Minibinder against a Terrabacteria alpha/beta fold hydrolase

The binder covers a mostly hydrophobic surface of the target, made up of a beta strand with an open edge and the helices on either side. The target is an alpha/beta fold hydrolase from the Terrabacteria group, possibly just one domain of it, and the binder has 78 residues. All structures and outcomes here come from computational prediction, with no experimental check.

Target sequence: MKFHEFGDKNLPPILLIHGGGSSWWNYLRQARILSEEYRIILPTLNGHGEEYQLDYVSTEDSALEILEYIKANCGGKLFAIGGVSLGGQIAMELLSLDSEIAE

Starting binder: DDDDDDDDDASFVLVFPRSDAPPAPAAATARRVLPDVRLRISETRNDIIIQFSAPRDSDAYDDAVLRLLLAIFGRRRR

At the start, the binder's first strand pairs with the target's, through backbone hydrogen bonds from Ser11, Val13 and Val15 to target Ser85, Gly83 and Ile81, respectively. The binder's second helix lies alongside, with Leu66, Leu69, Leu70 and Phe73 against the target. Each step mutates the parent, meaning the best design so far, and is compared with it. All mutations are in the binder.

Step 1. V15Y, L70M, G74R and R75W are made together. Val15 packs against target Leu95, Leu70 meets target Ile33 and Leu34, and Gly74 and Arg75 graze target Tyr38 and Glu37, respectively. The variant comes out level in the prediction, and the parent stays. Tyr15 reaches target Ala91 and Met92 as well, but binder Ile49 loses Met92, so the ring may only trade one contact for another. Met70 keeps the leucine's partners, while Arg74 and Trp75 engage little.

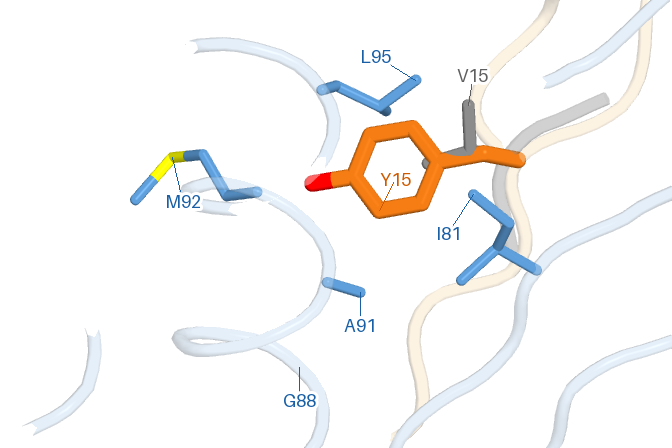
V15Y beside target Ile81, Gly88, Ala91, Met92 and Leu95, with the old side chain gray, the new one orange and the target's residues blue. Each close-up shows one of several predicted models, with close polar atoms joined by dashes; the text follows the consensus of the predictions, so the two can differ.

Step 2. The mutations are F12L, F16A, L66F and F73V. Phe12 lies on target Tyr27 and the Gly82 to Val84 stretch, Phe16 on Ala80, Leu66 on Gln30 and Ile33, and Phe73 among Ile14, Tyr38, Phe79 and Ala80. The set is expected to hurt badly and is dropped. The binder can no longer be placed reliably. Removing three aromatic rings probably hollows out the interface, though no one mutation can be blamed.

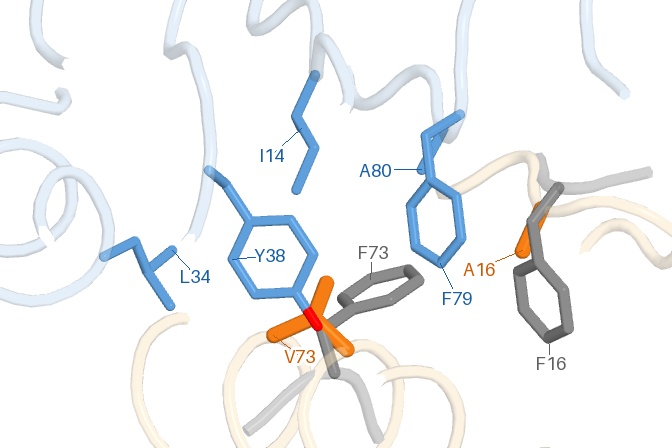
F73V and F16A with target Ile14, Leu34, Tyr38, Phe79 and Ala80.

Step 3. L14H, V65I, G74N and R75A change residues in light contact with the target: Leu14 with Ala80 to Gly82, Val65 with Tyr27 and Gln30, Gly74 with Tyr38, and Arg75 with Glu37. This variant falls far behind in the prediction and is discarded. Its position on the target is uncertain, and the old contacts do not explain why. One possibility is that polar histidine disturbs the hydrophobic packing around the pairing strand.

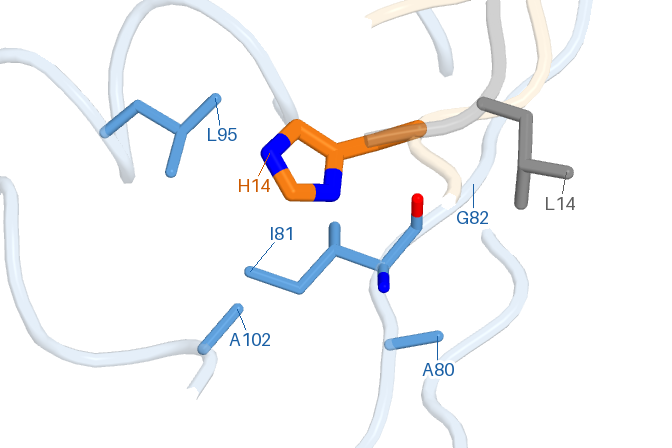
L14H with target Ala80, Ile81, Gly82, Leu95 and Ala102.

Step 4. F12S and L66A are combined with G74R. Phe12 covers target Tyr27 and Gly82 to Val84, Leu66 rests on Gln30 and Ile33, and Gly74 skims Tyr38. The prediction puts the variant far behind, so the parent remains. No dependable binding mode emerges. Arg74 was tolerated in step 1, which points toward the two shortened side chains. Serine, for one, cannot cover the flat glycine surface as a ring does.

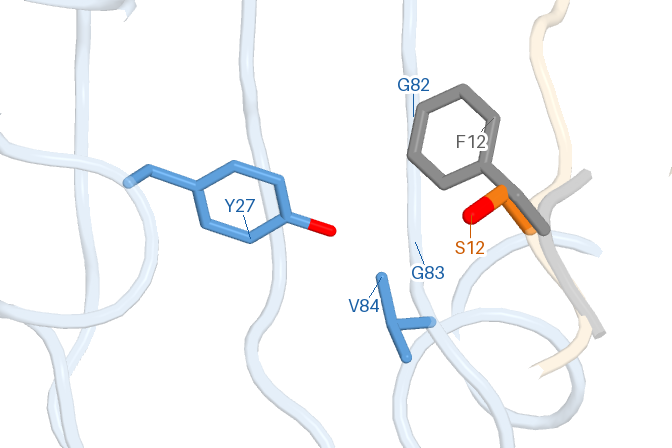
F12S with target Tyr27, Gly82, Gly83 and Val84.

Step 5. G74D alters the loop just after the second helix, where the glycine only brushes target Tyr38. The mutation is expected to help, and this design becomes the parent. Asp74 sits near target Glu37, a pairing of like charges that would normally be unfavorable. The contacts do not account for the gain, which might instead come from a less flexible loop.

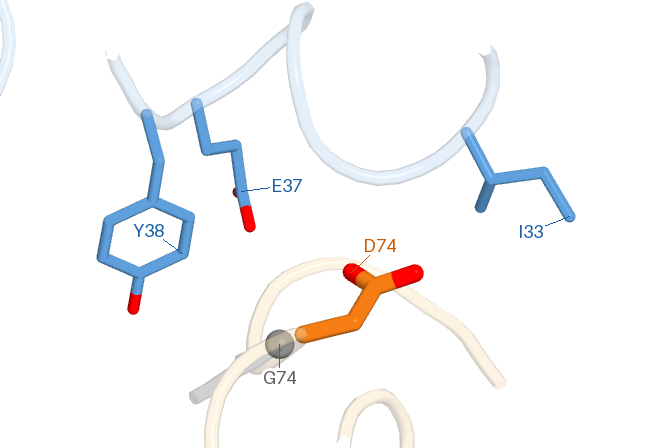
G74D with target Ile33, Glu37 and Tyr38.

Step 6. This step makes V13T, V15I, N46R and A60L. Both valines pair with the target strand, and Val13 also packs against target Gly88 and Met92. Asn46 grazes target Ser99 and Glu100, and Ala60 has no lasting contact. The prediction is essentially unchanged, and none is kept. Ile15 packs against target Ala91, Met92 and Leu95, and Arg46 against Glu100, while Thr13 loses Gly88 and Leu66 loses Ile33. Strand pairing survives, probably because both new strand residues are beta-branched like valine.

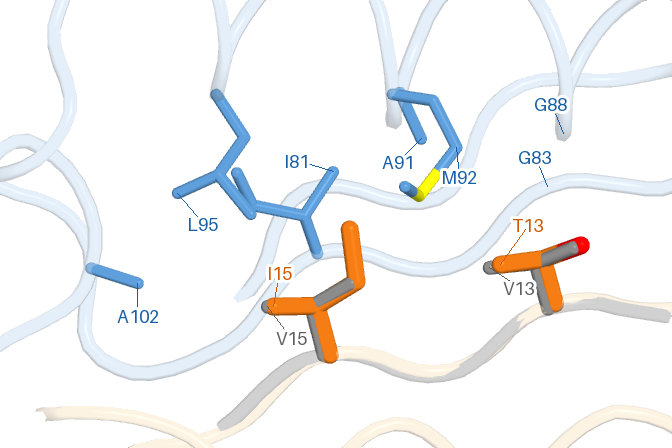
V13T and V15I with target Ile81, Gly83, Gly88, Ala91, Met92, Leu95 and Ala102.

Step 7. F12N, L14F and D47E come together. Phe12 sits over target Tyr27 and Gly82 to Val84, Leu14 lightly touches Ile81 and Gly82, and Asp47 skirts Leu95, Ser99 and Ala102. They are expected to hurt greatly and are set aside. The complex is too uncertain for its contacts to be read. Asparagine puts a polar group on a nonpolar patch, and a ring two positions along evidently does not rescue the design.

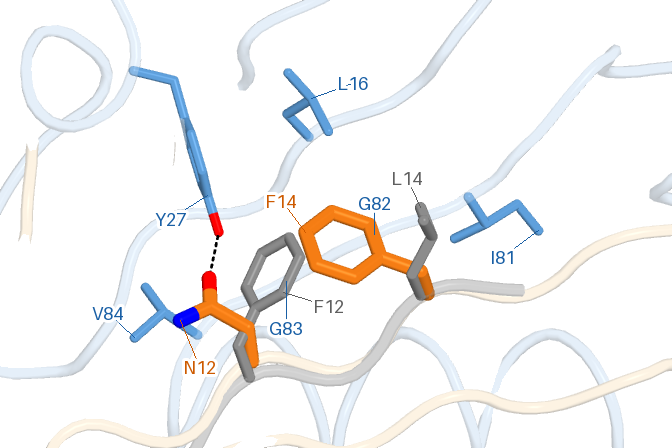
F12N and L14F with target Leu16, Tyr27, Ile81, Gly82, Gly83 and Val84.

Step 8. A10N, F12L, F16A and P17Q all fall in the first strand. Ala10 grazes target Ser85, Phe12 covers Tyr27 and Gly82 to Val84, Phe16 meets Ala80, and Pro17 meets Glu103. The variant comes out far behind in the prediction, leaving the parent in place. Again the binder has no well-defined position. F12L and F16A are shared with step 2, so the loss of those rings is a plausible cause, even with Phe73 intact.

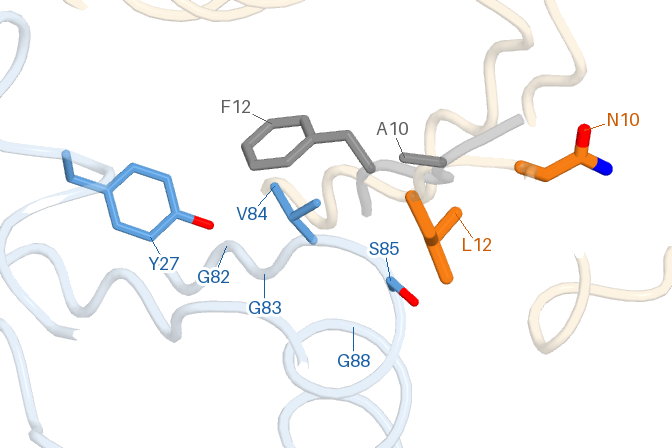
F12L and A10N with target Tyr27, Gly82, Gly83, Val84, Ser85 and Gly88.

Step 9. N46H replaces a loop asparagine that just reaches target Ser99 and Glu100. It is expected neither to help nor to hurt, and is not kept. The histidine packs against both residues, and binder Val15 regains target Leu95. Extra contact at this polar rim seems to be worth little.

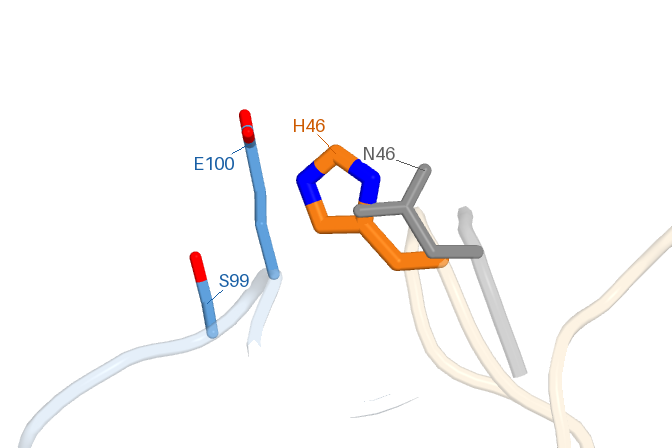
N46H with target Ser99 and Glu100.

Step 10. S11E changes a serine that hydrogen bonds to target Ser85, both backbone to backbone and through a further bond. The variant draws level with the parent, which stays. Glu11 keeps only the backbone pairing, and Val15 again picks up target Leu95. The main chain appears to matter more than the side chain here.

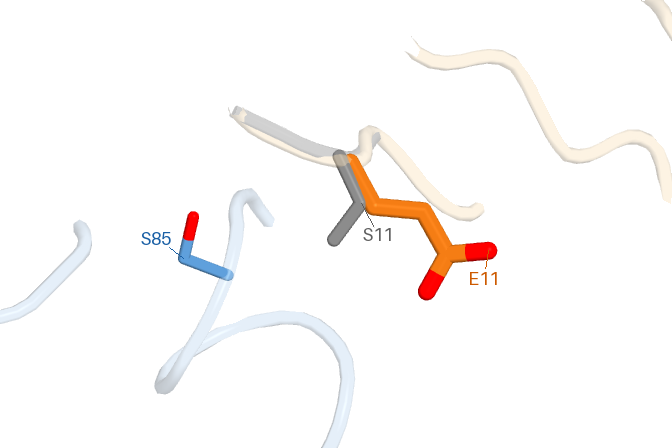
S11E with target Ser85.

Step 11. The mutations are F16L, P22I, D47N and D62R. Phe16 packs against target Ala80, and Pro22 makes no regular contact. Asp47 lightly touches target Leu95, Ser99 and Ala102, and Asp62 does the same with Asn26 and Gln30. The variant comes out ahead in the prediction, and all four carry forward. Ile22 now packs on target Phe79, joined by binder Pro17 and Ala21, and Asn47 hydrogen bonds to the backbone of target Ala102. Leu16 makes only light contact and Arg62 none that lasts, while Leu66 and Leu69 lose target Ile33 and Leu34, respectively. Covering Phe79 and adding the hydrogen bond may outweigh those losses, but the credit cannot be divided.

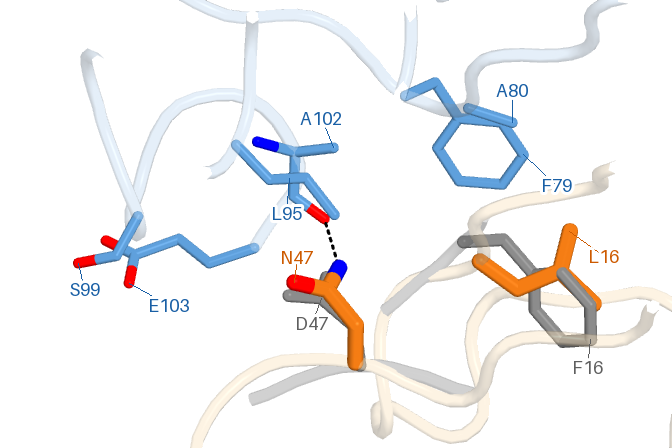
D47N and F16L with target Phe79, Ala80, Leu95, Ser99, Ala102 and Glu103.

Step 12. L14V, P17K and A21V are applied. Leu14 brushes target Ile81 and Gly82, Pro17 packs against Phe79 and Glu103, and Ala21 against Phe79. The combination is expected to hurt and is dropped. Lys17 keeps Glu103, but positions 17, 21 and 22 all lose Phe79. Binder Val13 also loses target Met92, and Leu69 loses Tyr27. The breakup of the cluster on Phe79 is a likely reason, perhaps because proline helps shape the chain there.

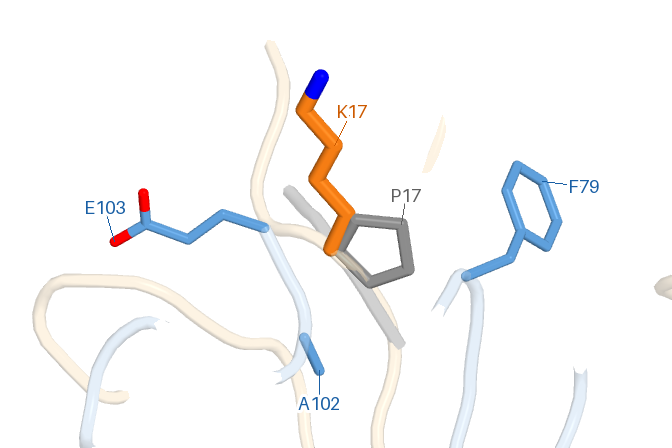
P17K with target Phe79, Ala102 and Glu103.

Step 13. D57R, L66S and R75S are made together. Asp57 has no steady partner on the target, Leu66 packs against target Gln30, and Arg75 forms a salt bridge with target Glu37. The prediction puts this variant ahead, making it the parent. Ser66 keeps Gln30 and adds a hydrogen bond to target Arg29, Ser75 hydrogen bonds to Glu37 through backbone and side chain, and Arg57 stays clear. Small hydroxyl side chains may suit this polar edge, though none of the mutations is tested alone. Since position 66 can be small, the loss of Phe12 becomes the stronger suspect in step 4.

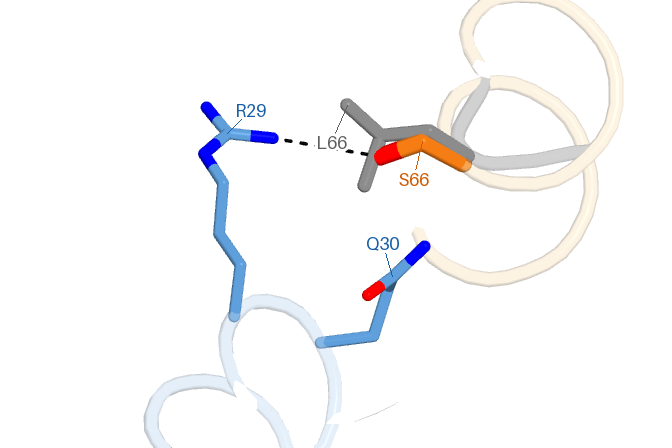
L66S with target Arg29 and Gln30.

Step 14. V15I adds a methyl group to a valine that pairs with target Ile81 and packs against Leu95. The prediction barely moves, so valine stays. Ile15 keeps those contacts and also packs against target Ile81, Ala91 and Met92. The pocket apparently has spare room, but filling it brings no predicted gain.

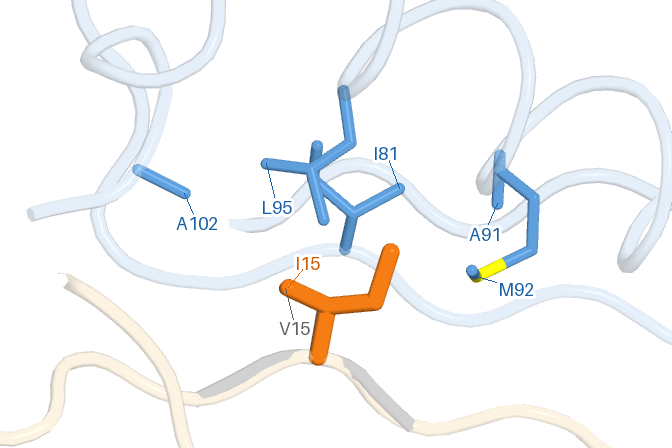
V15I with target Ile81, Ala91, Met92, Leu95 and Ala102.

Step 15. V15I is now combined with S19R and N46H. Val15 contacts target Ile81 and Leu95, Ser19 has no lasting contact, and Asn46 hydrogen bonds to the backbone of target Ser99 and packs against Glu103. The result is about even with the parent, which is retained. Ile15 packs as before, and Arg19 reaches target Phe79 while Ala21 loses it. His46 lies against target Ser99, Glu100 and Glu103, with its hydrogen bond now going to Glu103. These look like exchanges of similar value.

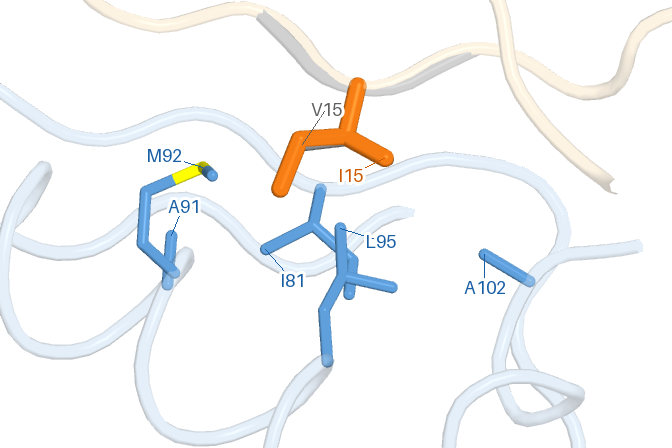
V15I with target Ile81, Ala91, Met92, Leu95 and Ala102.

Step 16. V13T puts a hydroxyl in place of a methyl on a valine that pairs with target Gly83 and packs against Gly88 and Met92. The variant ties with the parent and is not kept. Thr13 holds the backbone bond but loses both packing contacts, while Val15 gains packing on target Ile81. As in step 6, preserving the strand seems to be enough.

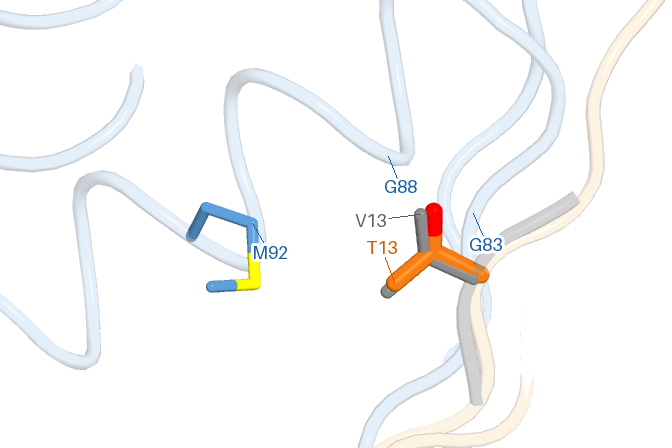
V13T with target Gly83, Gly88 and Met92.

The best design is the one from step 13, carrying F16L, P22I, D47N, D57R, D62R, L66S, G74D and R75S. It comes out far ahead of the start in the prediction, and its interface is modelled with confidence.

Final binder: DDDDDDDDDASFVLVLPRSDAIPAPAAATARRVLPDVRLRISETRNNIIIQFSAPRRSDAYRDAVSRLLLAIFDSRRR

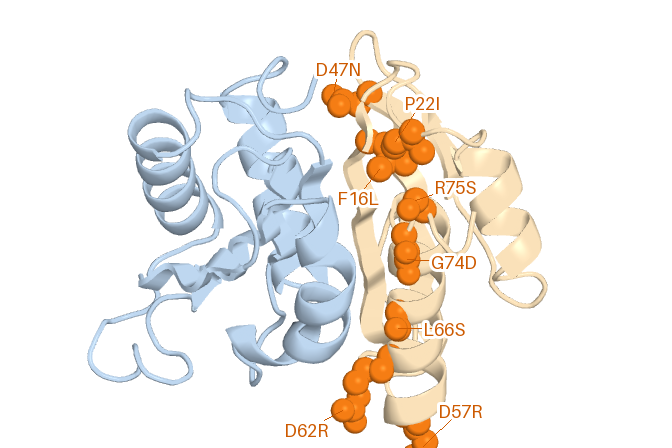
The final complex, with the target pale blue, the binder pale orange and the side chains that differ from the start as orange spheres.

The predictions favor a binder whose positions 11, 13 and 15 pair with target Ser85, Gly83 and Ile81. Side chains there have some freedom: serine or glutamate at 11, valine or threonine at 13, and a hydrophobic residue at 15. They also favor keeping the ring of Phe12 over target Gly82 to Val84, and keeping Leu14. Every variant that changes either falls behind, although always with other mutations present. On the helix, the favored design holds Leu69, Leu70 and Phe73 against the hydrophobic patch of target Ile14, Leu16, Ile33, Leu34 and Tyr38, while nonpolar Pro17, Ala21 and Ile22 cover target Phe79.

At the rim, the predictions favor short polar side chains: Asn47 at the backbone of target Ala102, Ser66 at Arg29 and Ser75 at Glu37, along with Asp74, whose benefit is unexplained. They argue against removing several aromatic rings at once or breaking up the cluster on Phe79. Larger side chains at 15 or 46 add contacts without improving predicted binding.